# Side-chain swaps in a minibinder against Fis

The target is the DNA-binding protein Fis from Shewanella baltica.

Target sequence: MFDQTTNTEVHQLTVGKIETANGTIKPQLLRDAVKRAVTNFFAQLDGQEAQEVYEMVLSEVEAPLLDIIMQHTRGNQTRAANMLGINRGTLRKKLKKYGMN

Starting binder sequence: SFREEYRRLKERIAEIDLSSREAFESLIESIHERYKNGDREEQRGYASLYRALGRKYEKAGPEYAYYINRAVFMANYIERKLQ

Predicted starting complex, target first:
């Protein structure tokens, strides 16, 4: 059980399980979920022209990511910025964008 | 005060240029600044404006999903913090 935390599945972002066409249950990858979500969004528009799709998808990921990282660092912006791999000024701007400041 | 600022923000929501992302971002920022500076009761009042803004765009149509989702996220996030 200890070694299970080091296998390759630890490095893939998943969003639960999905049933394949063969009836097999497997982890759904975040990248695949994004494709499905955007495909469904366009299908529901039924020919209408979507607005701000780039920012829509970006904000759907960015906001909850920042929320969780700030929780993990107990509000420490320097540690959060280091964990995210962005500079602190960039982090502050993103936090302000989502009302997390 | 609070009632005057709240009414002015509601009017900005009602009159917003739906095609202007800049107007939307500015309005979101204005609501948040008032929220941050309010007491608990005022904060609940300002927080409700995120939902009102979301409903404005929902009535305009699903092509405004970005705006709807942004406003709804703010409403949900802030309401959790006020719990």
């Amino acid at each position: 059980m200890f070694d299970q935390t080091t296998n390759t599945e630890v490095h893939q972002l998943t969003v639960g399980k999905i049933e394949t066409a063969n009836g097999t249950i497997k982890p759904q990858l975040l990248r695949d979920a994004v494709k499905r979500a955007v495909t469904n969004f366009f299908a529901q528009l039924d020919g209408q022209e979507a607005q701000e799709v780039y920012e829509m998808v970006l904000s759907e990921v960015e906001a909850p990511l920042l929320d969780i990282i700030m929780q993990h660092t107990r509000g420490n912006q320097t540690r959060a910025a280091n964990m995210l791999g962005i500079n602190r000024g960039t982090l502050r701007k993103k936090l302000k964008k989502y009302g997390m400041n | 005060s609070f009632r005057e600022e709240y009414r002015r923000l509601k009017e900005r929501i009602a009159e917003i240029d739906l095609s202007s992302r800049e107007a939307f971002e500015s309005l979101i920022e204005s609501i948040h600044e008032r929220y941050k500076n309010g007491d608990r009761e005022e904060q609940r009042g300002y927080a409700s404006l995120y939902r009102a803004l979301g409903r404005k765009y929902e009535k305009a149509g699903p092509e405004y999903a970005y705006y709807i989702n942004r406003a709804v996220f703010m409403a949900n996030y802030i309401e959790r913090k006020l719990q």

All structures and binding effects described here are computed predictions, not measurements.

## p.Phe73Gln

Binder Phe73, in helix 4, rests against target Ala63 and Met100. Swapping it for glutamine brings a predicted gain, and the swap is kept. Gln73 still touches Ala63, but now lies against target Tyr98 and hydrogen-bonds to its backbone. The amide probably helps by satisfying a polar main-chain group, which a phenyl ring cannot do.

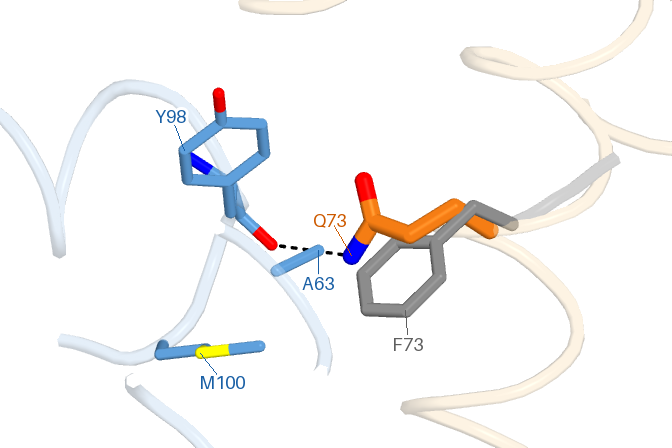
The p.Phe73Gln swap, with the old side chain gray, the new one orange, and target Ala63, Tyr98 and Met100 blue. Here and below, any dashes link polar atoms that lie close in one sampled model; some don't hold up in repeat predictions, and the text doesn't count them.

## p.Glu63Arg

In a binder loop, Glu63 touches target Gln48 and Gln51, sharing a backbone-to-backbone hydrogen bond with the latter. Arginine here gives a predicted gain and is carried forward. It replaces those contacts with a hydrogen bond to Gln48. A positive charge may also better suit a target loop that carries Glu49 and Glu52.

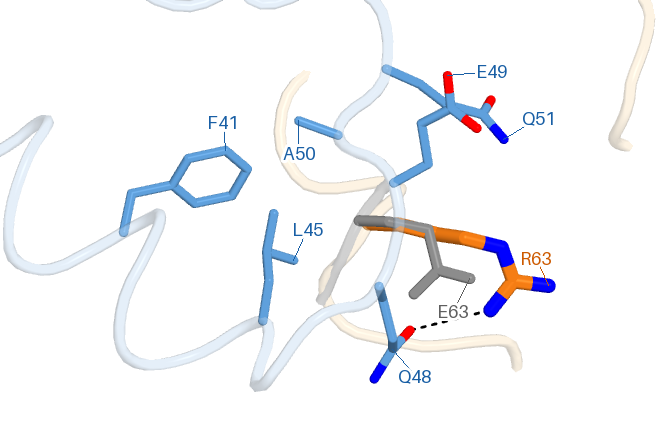
The p.Glu63Arg swap beside target Gln48, Glu49 and Gln51.

## p.Arg80Ala

This variant puts alanine in place of helix 4 residue Arg80, which forms a salt bridge with target Asp67. Predicted binding is essentially unchanged, and arginine stays. The bridge disappears, so it seems dispensable, although new backbone hydrogen bonds from binder Arg63 may compensate.

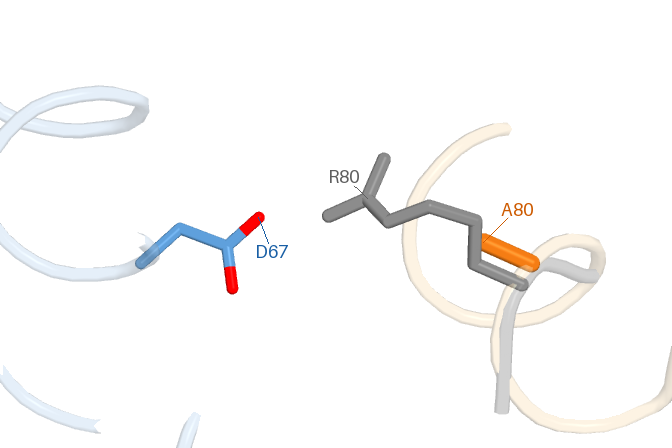
The p.Arg80Ala swap with target Asp67.

## p.His32Gln

His32, in binder helix 2, lies against target Gly99 and hydrogen-bonds to Asn101. With glutamine there is a predicted loss, so histidine remains. Gln32 preserves both interactions and also reaches target Lys96, bonding to its backbone. Binder Asn69 stops packing against target Glu60, but overall the contacts do not explain the result.

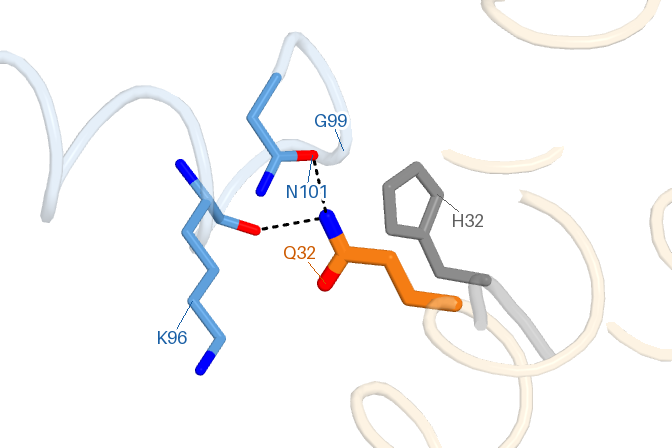
The p.His32Gln swap among target Lys96, Gly99 and Asn101.

## p.Glu11Ala, p.Arg21Lys, p.Gly38Ala and p.Lys81Arg

Of the binder residues swapped here, only Arg21 in helix 2 steadily meets the target, forming salt bridges with its Glu52 and Glu55. Glu11 sits in helix 1, Gly38 in a loop and Lys81 in helix 4. The variant is predicted to be about level with the best design so far and is set aside. Lys21 pairs with Glu52 alone, suggesting that the Glu55 bridge matters little, though the other swaps could mask an effect.

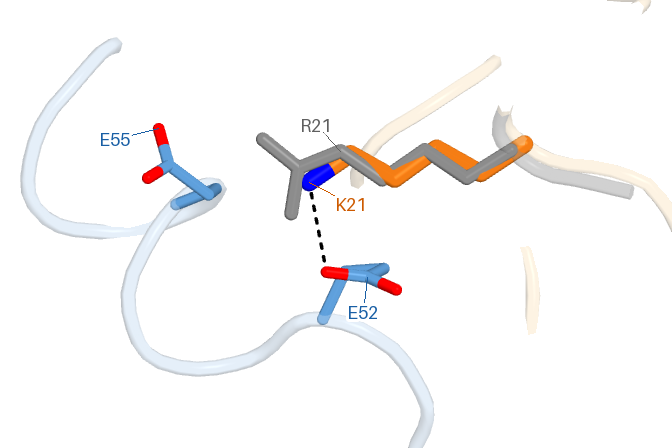
The p.Arg21Lys swap with target Glu52 and Glu55.

## p.Met74Arg

Met74, in binder helix 4, leans on target Tyr98 and Gly99. A predicted gain follows its replacement by arginine, making this the best design so far. Arg74 retains that packing and hydrogen-bonds to the backbone of target Lys96 and Lys97. These lie at the end of a helix, where free carbonyl oxygens typically welcome a positively charged donor. Such capping probably outweighs the salt bridges lost from binder Arg21 to target Glu55 and from binder Glu29 to target Lys96.

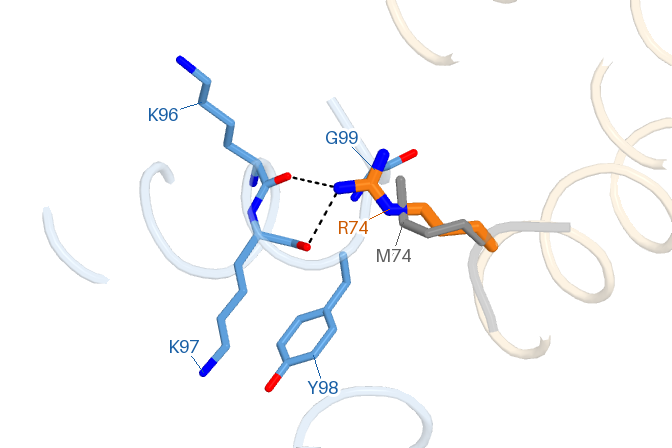
The p.Met74Arg swap beside target Lys96, Lys97, Tyr98 and Gly99.

## p.Tyr77Arg

Arginine replaces binder Tyr77, which packs from helix 4 against target Asp67 and Met100. The result is a large predicted loss, and the swap is dropped. Arg77 forms a salt bridge with Asp67 and still touches Met100, but binder Gln73 loses its packing against target Ala63 and Tyr98. The ring may provide a broad surface and support for its neighbor that an ion pair cannot replace.

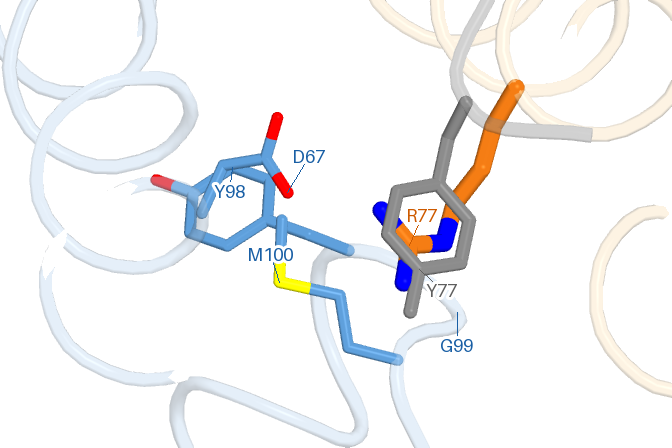
The p.Tyr77Arg swap near target Asp67, Tyr98 and Met100.

## p.Tyr67Arg

Binder Tyr67, early in helix 4, rests on target Glu52. Changing it to arginine makes no appreciable predicted difference, so tyrosine is retained. Arg67 keeps the contact and adds a salt bridge, while binder Arg74 loses its bond to target Lys96. These changes may roughly cancel.

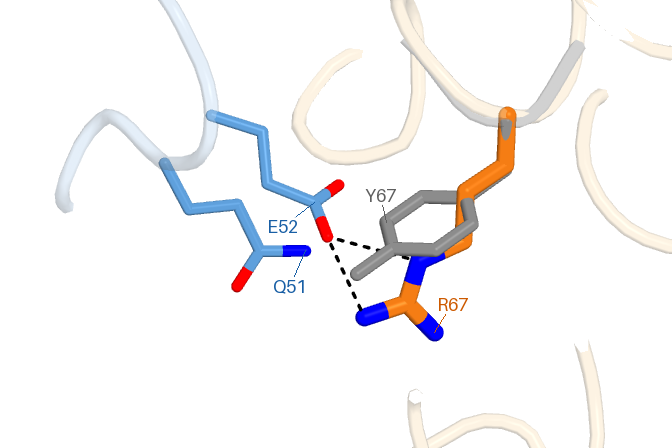
The p.Tyr67Arg swap with target Gln51 and Glu52.

## p.Arg80Glu

Here binder Arg80, the salt-bridge partner of target Asp67, becomes glutamate. The variant shows a slight predicted loss and is not kept. Glu80 places a negative charge close to Asp67. Since alanine is tolerated in an earlier variant, repulsion is a likelier cause than the missing bridge.

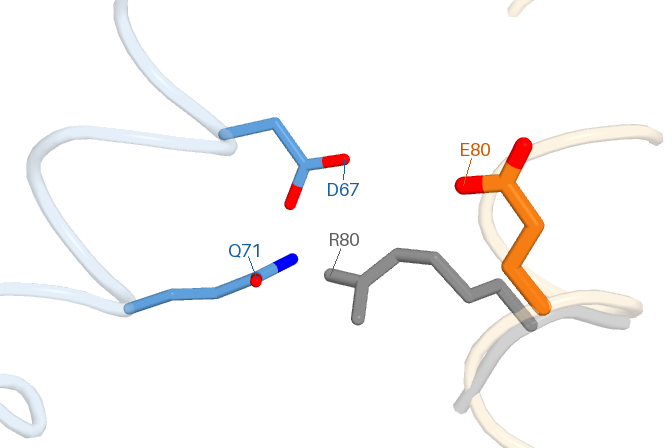
The p.Arg80Glu swap near target Asp67 and Gln71.

## p.Gln73Tyr

Binder Gln73 touches target Ala63 and Tyr98 and bonds to the Tyr98 backbone. Tyrosine in its place produces a predicted loss, leaving the best design so far unchanged. Tyr73 instead packs against target Glu60 and hydrogen-bonds to it, while binder Arg74 and Tyr77 both lose packing. The bulky ring seems to sacrifice the backbone bond and disturb its neighbors.

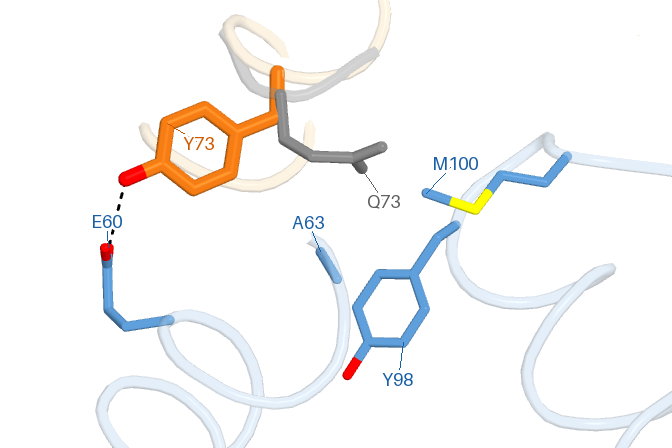
The p.Gln73Tyr swap among target Glu60, Ala63, Tyr98 and Met100.

## p.Arg74Gln

Glutamine replaces binder Arg74, which bonds to the backbone of target Lys96 and Lys97 and lies along Tyr98 and Gly99. This gives a predicted loss, and arginine stays. Gln74 makes only a hydrogen bond to the Gly99 backbone. Being shorter and neutral, it probably cannot cap the helix as arginine does.

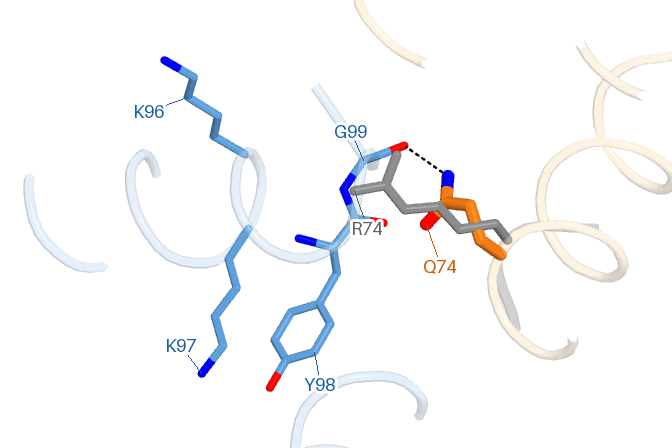
The p.Arg74Gln swap beside target Lys96 through Gly99.

## p.Ile13Val, p.Tyr67Arg, p.Gln73Phe and p.Arg74Met

Binder Ile13, in helix 1, has no steady target contact, Tyr67 touches target Glu52, and Gln73 and Arg74 bond to the target backbone from Lys96 to Tyr98. Swapping all four causes a large predicted loss, and none is kept. Arg67 gains a salt bridge to Glu52, while Phe73 and Met74 touch the target without hydrogen-bonding. The missing backbone bonds are the likely cause, though this variant isolates no single swap.

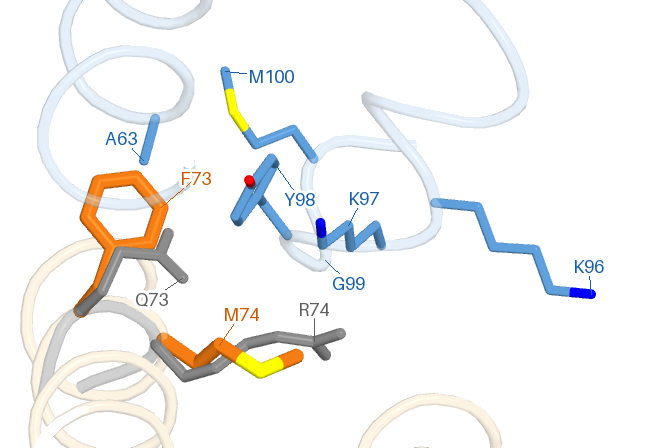
The p.Gln73Phe and p.Arg74Met swaps with target Ala63 and Lys96 through Met100.

## p.Ser19Asp, p.Gln43Arg, p.Ile68Lys and p.Lys81Arg

These swaps affect binder Ser19 in a loop, Gln43 in helix 3, and Ile68 and Lys81 in helix 4, none in steady contact with the target. Together they yield a predicted gain and are all carried forward. The new residues make no steady contact either, although binder Arg63 gains a backbone hydrogen bond to target Gln51. The contacts offer little explanation, and no swap can be credited alone.

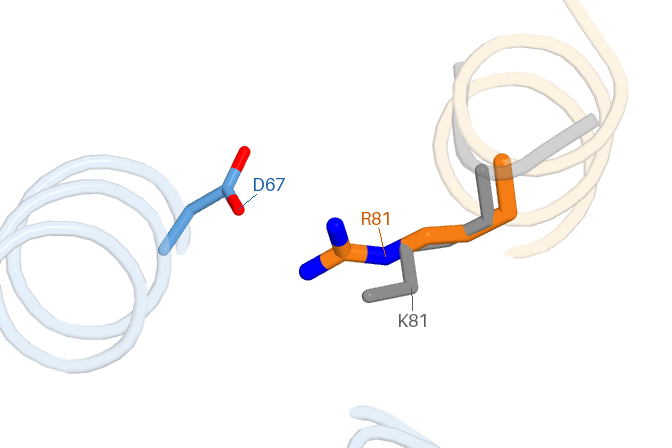
The p.Lys81Arg swap, shown with target Asp67.

## p.Pro62Asp

Binder loop residue Pro62 sits against target Gln44 and Leu45. Aspartate here leads to a predicted loss and is discarded. Asp62 only grazes target Phe41, Gln44 and Leu45. A carboxylate probably suits this largely nonpolar patch poorly, and the loop may also miss the rigidity of proline.

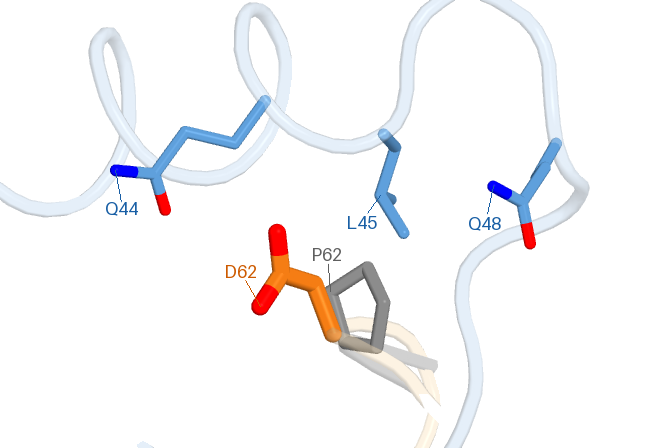
The p.Pro62Asp swap near target Gln44, Leu45 and Gln48.

## p.Asp39Ser, p.Gln73Phe, p.Arg74Met and p.Ala75Gly

Binder Gln73 and Arg74, both bonded to the target backbone, change along with loop residue Asp39 and helix 4 residue Ala75, which lack steady target contacts. A large predicted loss results, and the variant is set aside. Phe73 and Met74 both touch target Tyr98, but the backbone bonds are gone. That probably contributes, and Gly75 may also destabilize the helix; the effects cannot be separated here.

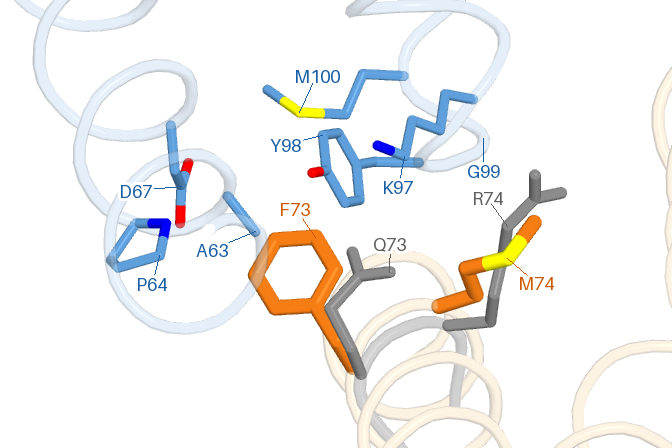
The p.Gln73Phe and p.Arg74Met swaps near target Ala63 and Lys97 through Met100.

## p.Arg74Met

This variant changes only binder Arg74, the hydrogen-bond partner of target Lys96 and Lys97, back to methionine. The predicted loss is large, so arginine remains. Met74 still lies against target Tyr98 and Gly99 but cannot donate hydrogen bonds. With those packing partners preserved, the comparison points to arginine's charged tip as the important feature.

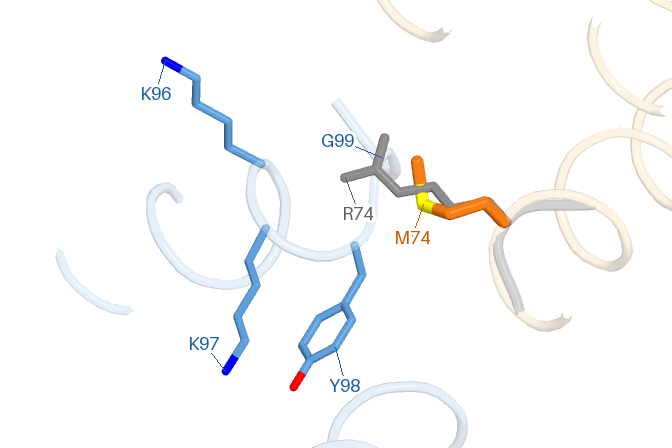
The p.Arg74Met swap beside target Lys96 through Gly99.

## p.Ser1Met, p.Asn37Glu, p.Arg63Gln and p.Arg74Met

Binder Ser1, at the chain's start, and Asn37, in helix 2, make no steady target contact. Binder Arg63 bonds through its backbone to target Gln51, and Arg74 holds the target's helix end. The combined swaps give a large predicted loss and are not adopted. Gln63 touches and hydrogen-bonds to target Gln48, while Met74 again offers only packing. Given its effect alone, p.Arg74Met could account for the result.

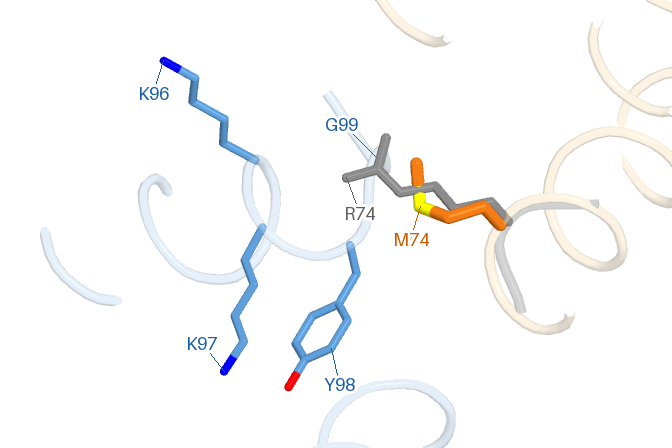
The p.Arg74Met swap in this combination, with target Lys96 through Gly99.

## p.Gln73Thr

Threonine takes the place of binder Gln73, which spans target Ala63 and Tyr98 and bonds to the latter's backbone. The outcome is a predicted loss, and glutamine stays. Thr73 merely brushes Ala63, and binder Arg74 and Tyr77 each lose some packing. Polarity alone seems insufficient without the length to reach the backbone.

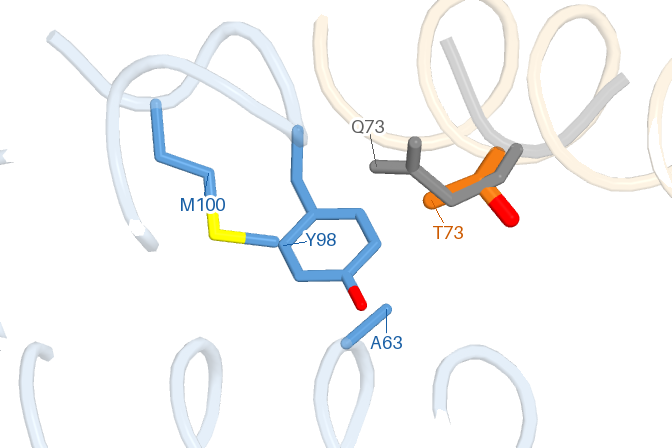
The p.Gln73Thr swap with target Ala63, Tyr98 and Met100.

## The resulting design

The best design overall carries p.Phe73Gln, p.Glu63Arg and p.Met74Arg, plus the jointly introduced p.Ser19Asp, p.Gln43Arg, p.Ile68Lys and p.Lys81Arg. It shows a large predicted gain over the start, and its interface is modelled with confidence.

Final binder sequence: SFREEYRRLKERIAEIDLDSREAFESLIESIHERYKNGDREERRGYASLYRALGRKYEKAGPRYAYYKNRAVQRANYIERRLQ

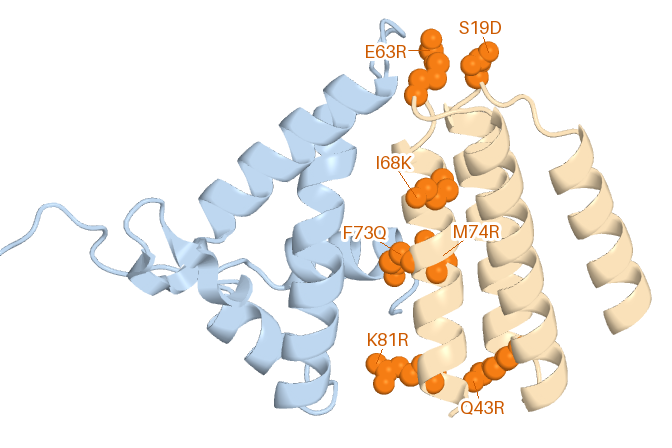
The whole final complex, with the target pale blue, the binder pale orange and side chains that differ from the start as orange spheres.

## What Fis wants from a binder

The predictions favor a binder whose helix 4 offers long hydrogen-bonding side chains to the target backbone from Lys96 to Tyr98. Arginine suits binder position 74 better than methionine or glutamine, and glutamine suits position 73 better than phenylalanine, tyrosine or threonine.

Around this center, the predictions favor tyrosine at binder position 77 against target Asp67 and Met100, histidine at 32 beside target Gly99 and Asn101, proline at 62 against target Gln44 and Leu45, and arginine over glutamate at 63. Binder Ala65, Tyr66 and Arg70 also line the modelled interface, but no variant tests them.

Salt bridges appear to count for less: adding one at binder position 67 or removing one at 80 leaves predicted binding about the same. The changes to avoid are acidic side chains at binder positions 62, 63 and, more mildly, 80, trading the ring at 77 for an ion pair, and above all giving up the hydrogen bonds from 73 and 74 to the target backbone.